# Mutating a nanobody against Caulobacter acyl carrier protein

A helical leucine, surrounded by several binder side chains, marks this site on acyl carrier protein from Caulobacter. The binder is a nanobody (VHH), numbered sequentially rather than by an antibody scheme. All structures and changes in binding described here are predicted, not measured.

Target sequence: MPLEVIEGDCARLSPDGLAPDDPVVATVAAFVLQTLQPYAPAGQIVTPTTDITTDLHIDSLSVMNAVLDIEDRFDISVPLNRLAQFRTAEDLAAYIVSRLGKH

Starting binder sequence: EVQLVESGGGLVQTGGSLRLSCTASGSISSFKFMGWYRQVPGTQYELVAGITSGGRLIYEDSVKGRFTISRDNAKNTLYLQMNSLKPEDTGMYYCAGVFKEDGSKSWGQGTQVTVSS

That leucine, target Leu61, initially contacts binder Phe33, Tyr37, Ala96, Val98, Lys105 and Trp107. Nearby, binder Lys32, Arg56 and Lys105 form salt bridges with target Asp69, Glu71 and Asp59, respectively. Each round mutates the best design so far and is compared with it.

## Round 1: F33Y and I58L

The F33Y and I58L substitutions together reduce predicted affinity for the target. Binder Phe33 in CDR1 packs against target Leu61 and Met64, and binder Ile58 in CDR2 against target Met64 and Leu80. An added hydroxyl or altered branching could disturb this nonpolar patch, but the variant has no reliable pose to inspect. The starting design stays.

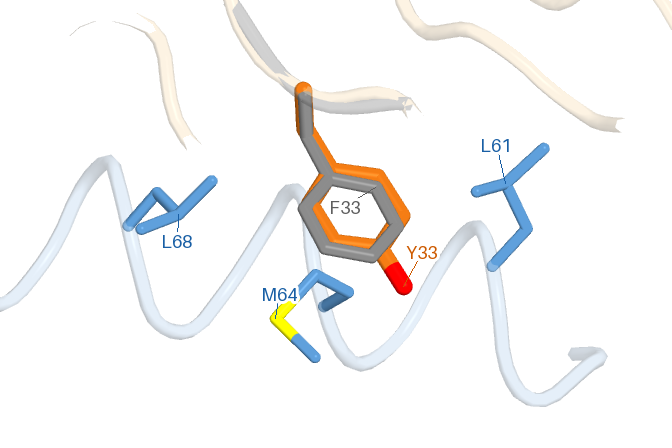
F33Y overlaid on the earlier pose, with the old side chain gray, the new one orange, and target Leu61, Met64 and Leu68 blue. The close-ups each come from a single predicted structure, whose polar contacts are dashed; the text counts only contacts that most of the models share.

## Round 2: F33L

With F33L alone, binding is expected to decrease relative to the starting design, which is retained. The variant's placement is uncertain. Leucine remains hydrophobic, but probably cannot cover target Leu61 and Met64 as the broad phenyl ring does.

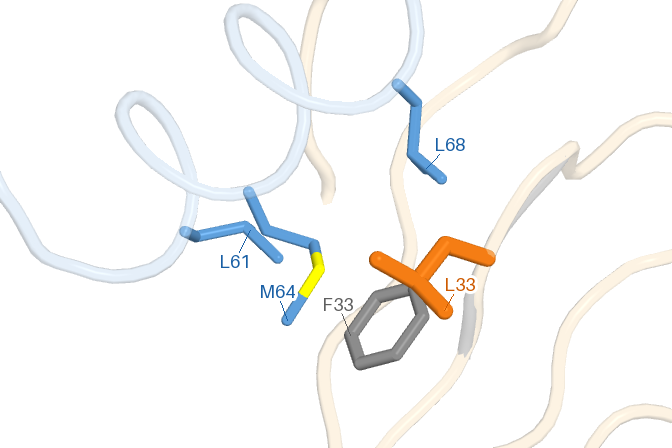
F33L overlaid on the earlier pose, beside target Leu61, Met64 and Leu68.

## Round 3: F33L and I58L

Computed for F33L with I58L: weaker binding to the target. Both binder side chains that meet target Met64 change, and no dependable pose emerges. F33L is already unfavorable alone, and leucine at binder position 58 does not rescue it. Neither is kept.

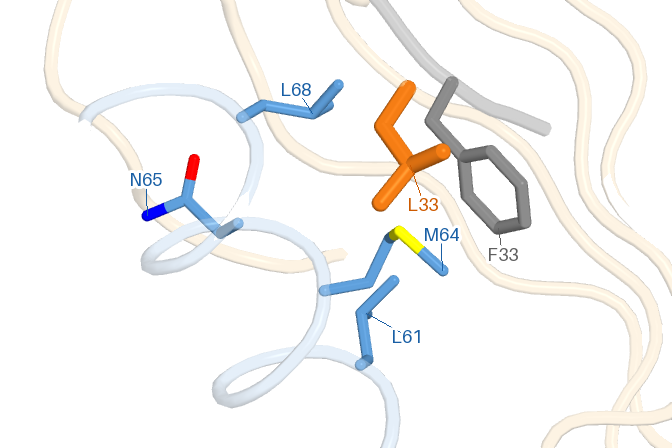
F33L near target Leu61, Met64, Asn65 and Leu68.

## Round 4: K32W

K32W is expected to weaken the complex and is set aside. Binder Lys32 in CDR1 hydrogen-bonds to target Asn65, lies against Leu68 and pairs with Asp69. The variant cannot be placed confidently, but tryptophan is bulky and uncharged, so loss of the salt bridge is a plausible cause.

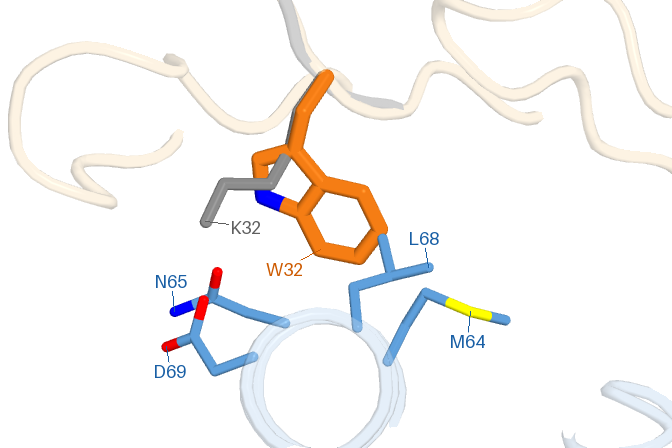
K32W overlaid on the earlier pose, with target Met64, Asn65, Leu68 and Asp69.

## Round 5: G97R and K105I

With G97R and K105I in CDR3, the binder is predicted to grip the target less well. Binder Gly97 only grazes target Leu61, whereas binder Lys105 rests on it, pairs with target Asp59 and hydrogen-bonds to Ser62. Isoleucine can make neither polar interaction, though with two mutations and an unresolved pose the cause is open. Both are dropped.

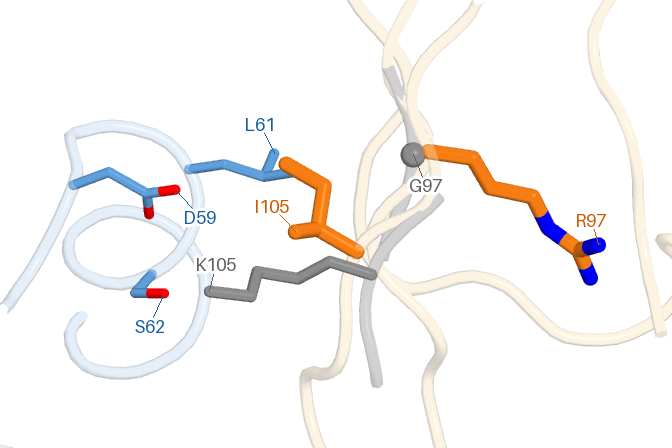
K105I and G97R overlaid on the earlier pose, near target Asp59, Leu61 and Ser62.

## Round 6: G97I

The G97I substitution greatly enhances predicted affinity, giving a new best design so far. Like glycine, binder Ile97 hardly reaches target Leu61, so direct contact does not explain the gain. New interactions appear elsewhere: the binder's Tyr59 backbone and Asp61 hydrogen-bond to target Asn81, and binder Asp61 forms a salt bridge with target Arg82. Replacing flexible glycine with a branched residue may steady the base of CDR3 and adjust how the binder sits.

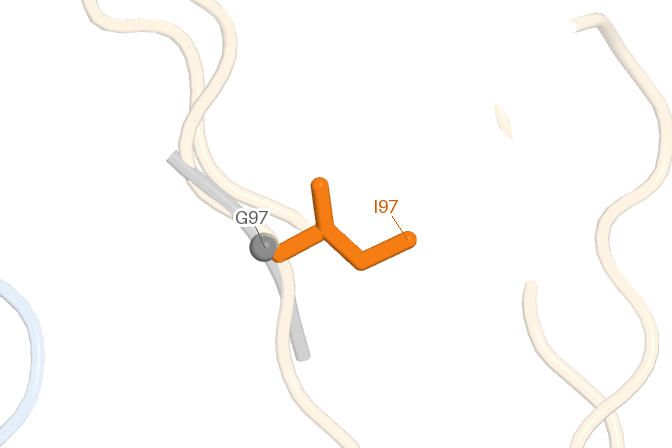
G97I, with no target residue close enough to be drawn.

## Round 7: K32R and G103K

Once K32R and G103K are introduced, binding is expected to increase, and both are carried forward. Binder Arg32 retains lysine's interactions, and adds a salt bridge to target Asp72, packing against Asp69 and hydrogen bonds to the Asn65 and Leu68 backbone. In CDR3, Gly103 only brushed target Asn65, whereas Lys103 bonds to it through its own backbone and pairs with target Asp69.

Both side chains appear suited to this acidic stretch of helix, though their contributions cannot be separated. The gain comes even as binder Phe33 loses a contact with target Leu68 and binder Lys64 approaches the like-charged target Arg82.

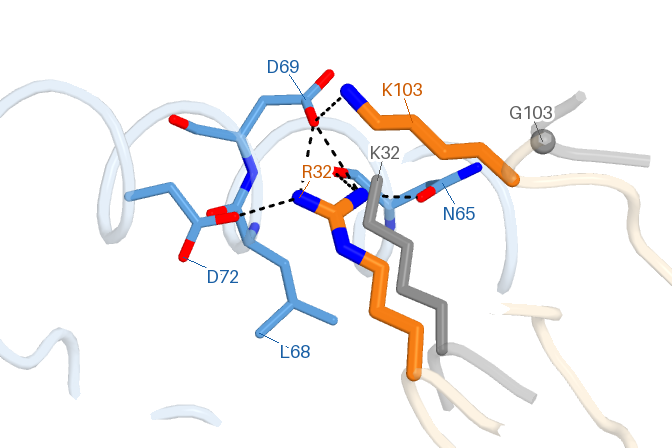
K32R and G103K with target Asn65, Leu68, Asp69 and Asp72.

## Round 8: F33M

Computed for F33M: much weaker binding, so Phe33 stays. No trustworthy pose is found for the variant. Flexible methionine, like leucine, lacks the flat ring that lies against target Leu61 and Met64, suggesting that shape matters here as well as hydrophobicity.

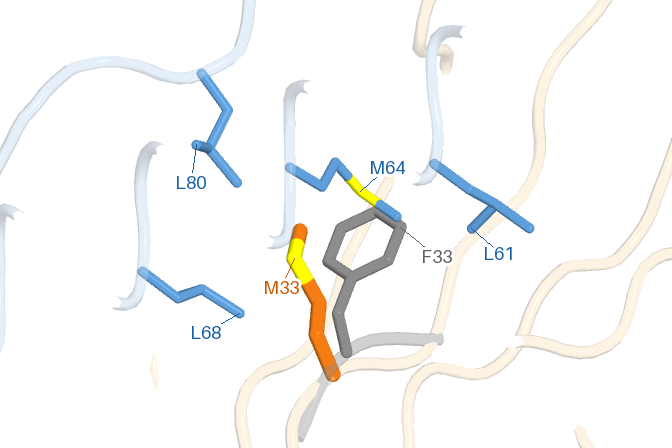
F33M among target Leu61, Met64, Leu68 and Leu80.

## Round 9: A96L and S106E

A96L with S106E is expected to weaken the complex severely, and neither is kept. In CDR3, binder Ala96 packs against target Leu61, while binder Ser106 scarcely meets it. Leucine may crowd that contact, and glutamate brings negative charge toward an acidic target. The pose is too uncertain to distinguish these possibilities.

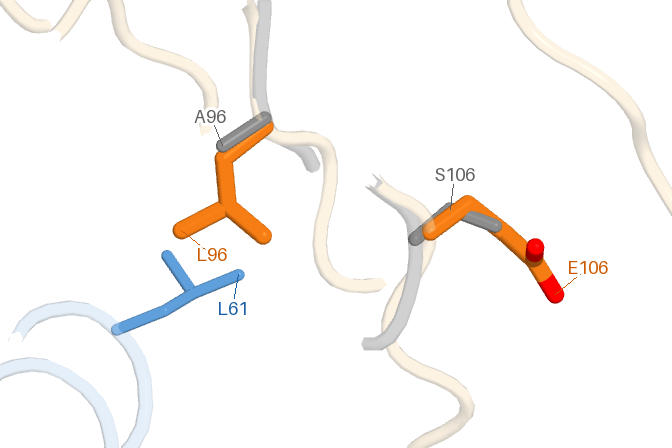
A96L and S106E overlaid on the earlier pose, beside target Leu61.

## Round 10: R32F and R56G

With R32F and R56G, the binder's predicted grip is far worse, and both arginines stay. Phenylalanine cannot reproduce the salt bridges from binder Arg32 to target Asp69 and Asp72. Glycine removes the CDR2 side chain that pairs with target Glu71 and lies on Leu80. Either loss could matter, and the variant has no well-defined placement.

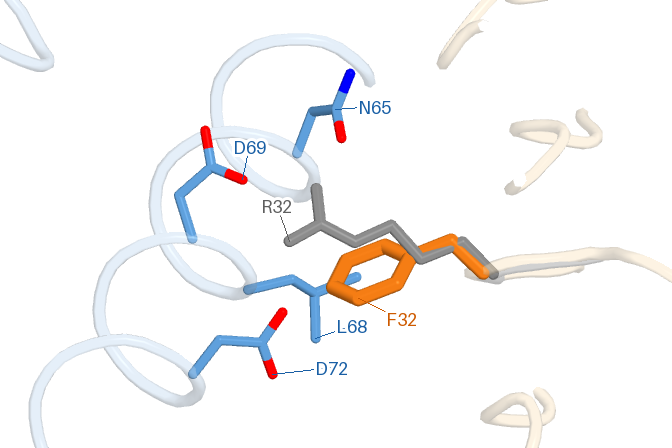
R32F overlaid on the earlier pose, with target Asn65, Leu68, Asp69 and Asp72.

## Round 11: I58L and Y59L

The I58L and Y59L substitutions in CDR2 reduce predicted affinity and are discarded. Binder Leu58 keeps target Leu80 but trades Asn81 for Met64. Binder Leu59 loses the backbone hydrogen bond to target Asn81 and only skims Leu80.

Binder Leu47 gains packing on target Leu80 while binder Arg56 loses it. Binder Asp61 no longer pairs with target Arg82, although binder Lys64 also leaves that like charge. The new nonpolar contacts apparently fail to repay the weakened hold on this target loop.

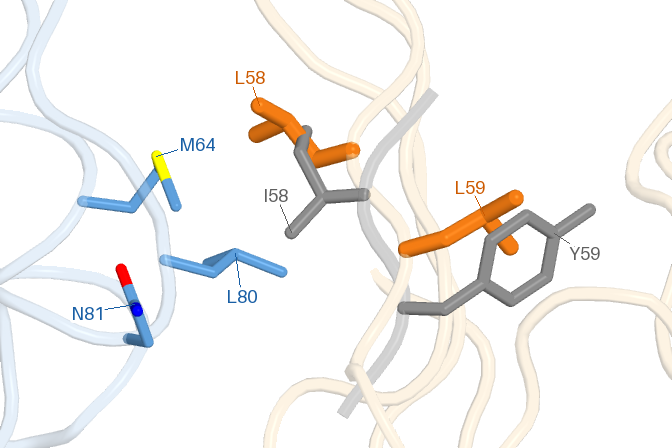
I58L and Y59L near target Met64, Leu80 and Asn81.

## Round 12: R32E and E101D

Once R32E and E101D are made, binding is expected to fall sharply, and neither is adopted. The variant gives no credible pose. Binder Glu101 in CDR3 has no stable target contact to lose, so the likelier cause is the charge reversal at binder position 32, which would set a carboxylate against target Asp69 and Asp72.

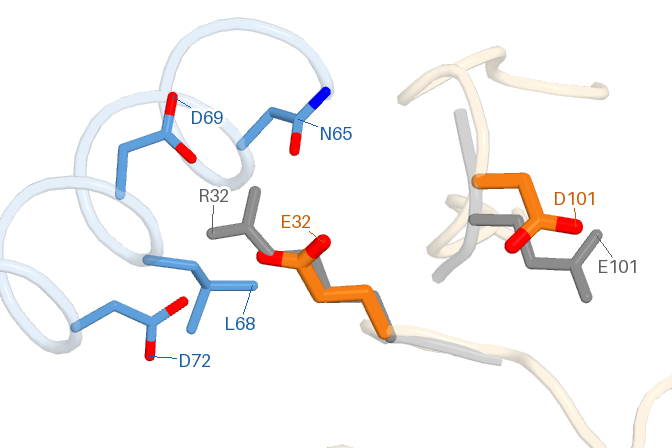
R32E and E101D overlaid on the earlier pose, with target Asn65, Leu68, Asp69 and Asp72.

## Round 13: V98I and S106R

Computed for V98I with S106R: tighter binding, making this the best design so far. Binder Ile98 in CDR3 preserves valine's packing against target Leu61 and Asn65 and also reaches Met64, plausibly through its extra carbon. Binder Arg106, like serine, has only marginal contact with target Leu61, though its charge may complement the acidic target from a distance. Neither mutation is tested alone.

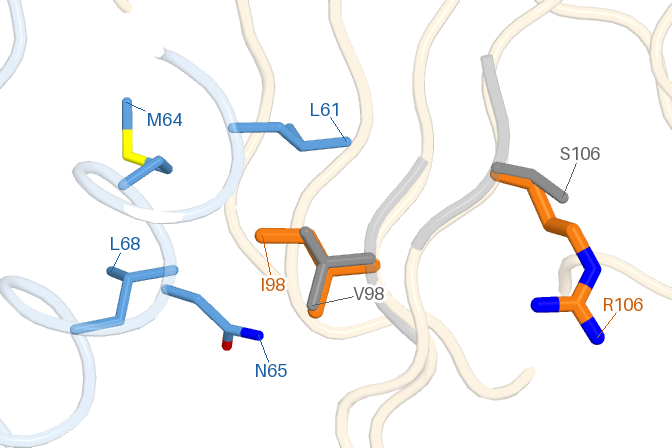
V98I and S106R with target Leu61, Met64, Asn65 and Leu68.

## Round 14: Y59F and I97V

Y59F with I97V is expected to weaken the complex, so the round 13 design stands. Binder Phe59 loses the backbone bond to target Asn81, while binder Val97 remains as peripheral to target Leu61 as isoleucine. Binder Ile58 gains target Met64, but binder Arg32 loses its bond to the target's Leu68 backbone and its packing on Asp69, and binder Arg56 loses a hydrogen bond to target Ser77. These scattered changes suggest a small shift in seating.

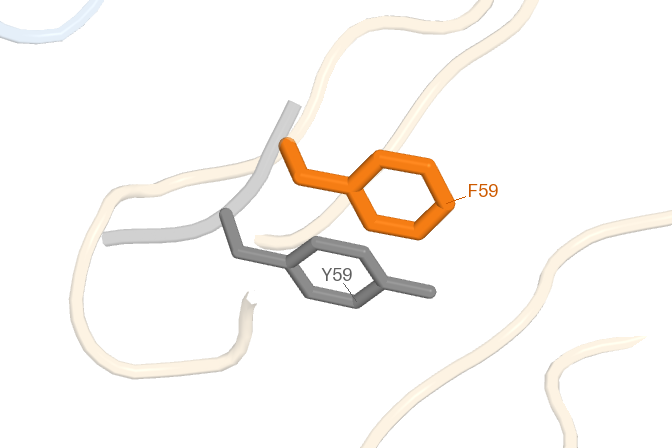
Y59F, with no target residue near enough to appear.

## Round 15: R56S and Y59S

With R56S and Y59S, the binder is predicted to grip the target much less well, and both are rejected. Neither serine holds a steady contact. Binder Arg56's interactions with target Glu71, Ser77 and Leu80 disappear, as does binder Tyr59's backbone bond to target Asn81. Binder Ile58 and Asp61 also release target Asn81, and the salt bridge to target Arg82 breaks. The short side chains seem unable to keep this edge engaged.

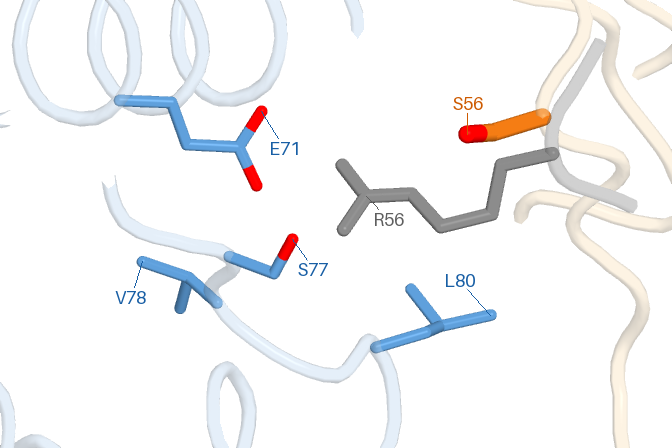
R56S with target Glu71, Ser77, Val78 and Leu80.

## Round 16: R32I and A96G

The R32I and A96G substitutions greatly reduce predicted affinity and are not retained. Isoleucine lacks the charge and hydrogen-bond donors that binder Arg32 presents to the target helix, and glycine removes the methyl group resting on target Leu61. Both could contribute, but the variant's binding mode is undetermined.

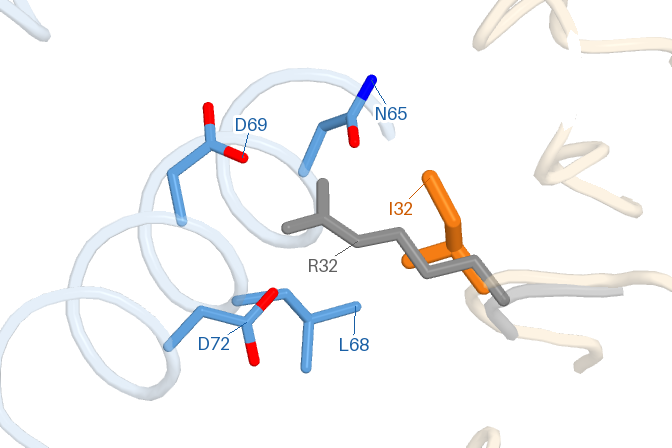
R32I overlaid on the earlier pose, near target Asn65, Leu68, Asp69 and Asp72.

## Round 17: K103Y and R106Y

Once K103Y and R106Y are introduced, binding is expected to decrease, leaving the round 13 design in place. Binder Tyr103 keeps the backbone bond to target Asn65 but loses lysine's packing and salt bridge with Asp69. Binder Tyr106, like arginine, merely grazes target Leu61. Binder Arg32 also gives up its Leu68 backbone bond and Asp69 packing, so a looser hold around target Asp69 is a reasonable explanation.

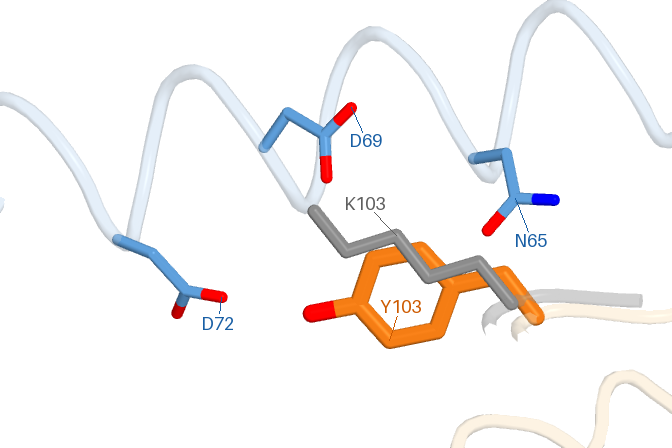
K103Y beside target Asn65, Asp69 and Asp72.

## Round 18: R32K and F33L

Computed for R32K with F33L: far weaker binding, and both are discarded. No pose can be assigned with confidence. Lysine keeps the charge, but previously made fewer interactions with the target helix than arginine. Leucine again removes the ring from target Leu61 and Met64, so the decline cannot be assigned to lysine alone.

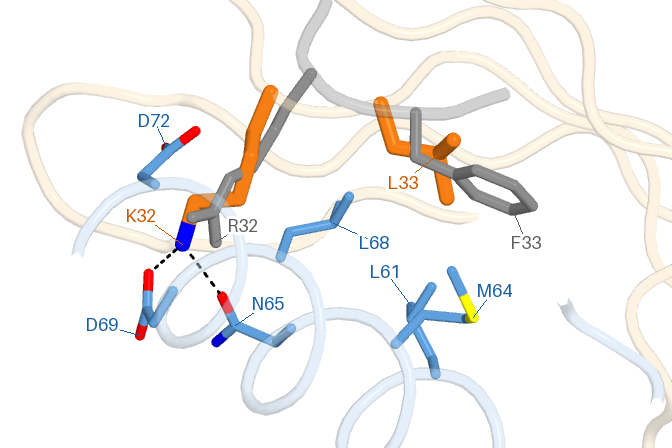
R32K and F33L with target Leu61, Met64, Asn65, Leu68, Asp69 and Asp72.

## Round 19: Y59F and R106Y

Y59F with R106Y is expected to leave the strength of the complex about unchanged, and the round 13 design is kept. Binder Phe59 preserves the backbone bond to target Asn81 this time, and binder Tyr106 stays at the fringe of target Leu61. Binder Arg32 loses only its packing on target Asp69. This tolerance suggests that I97V and K103Y drive the declines in rounds 14 and 17, although neither is tested singly.

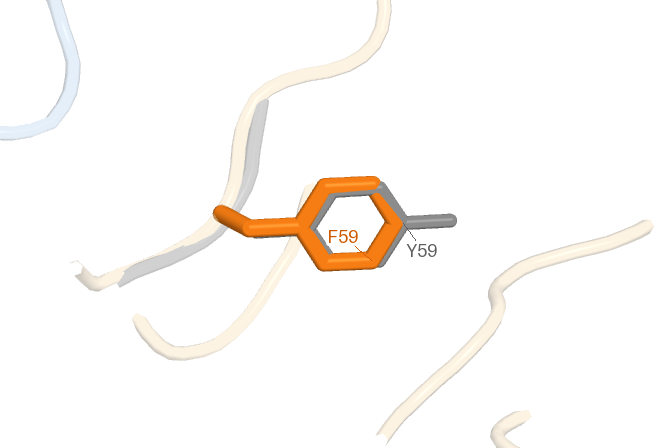
Y59F, with no target residue within drawing range.

## What the predictions favor

The overall best design comes from round 13 and carries K32R, G97I, V98I, G103K and S106R. It has a confidently modelled interface and is predicted to bind far better than the start.

Final binder sequence: EVQLVESGGGLVQTGGSLRLSCTASGSISSFRFMGWYRQVPGTQYELVAGITSGGRLIYEDSVKGRFTISRDNAKNTLYLQMNSLKPEDTGMYYCAIIFKEDKSKRWGQGTQVTVSS

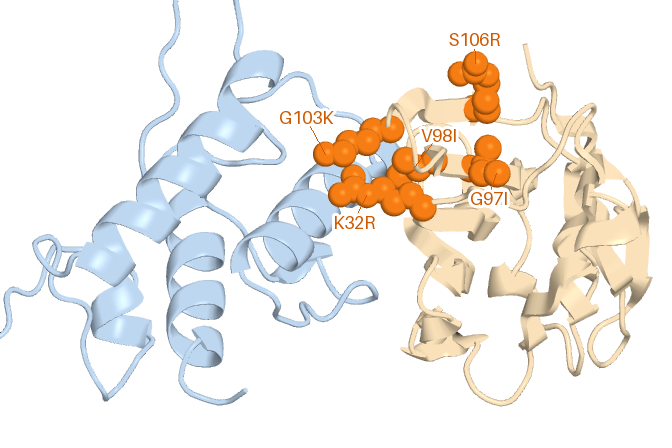
The whole final complex, with the target pale blue, the binder pale orange and side chains that differ from the start as orange spheres.

Around target Leu61 and Met64, the predictions favor closely fitted nonpolar side chains: binder Phe33, Ala96 and Ile98, supported by framework Tyr37 and Trp107. Binder Ile97 gives the one large gain traceable to a single mutation, apparently indirectly.

The target's acidic residues favor long, positive partners: binder Arg32 for Asp69 and Asp72, Lys103 for Asp69, Lys105 for Asp59, and Arg56 for Glu71. Binder Ile58, the backbone at position 59 and Asp61 hold the target loop from Leu80 to Arg82. Binder position 59 appears to accept either tyrosine or phenylalanine, and position 106 either arginine or tyrosine.

On evidence that often comes from paired mutations, the predictions argue against replacing binder Phe33, resizing Ala96, putting nonaromatic residues at position 59, or removing or reversing the positive charges that face the target's carboxylates.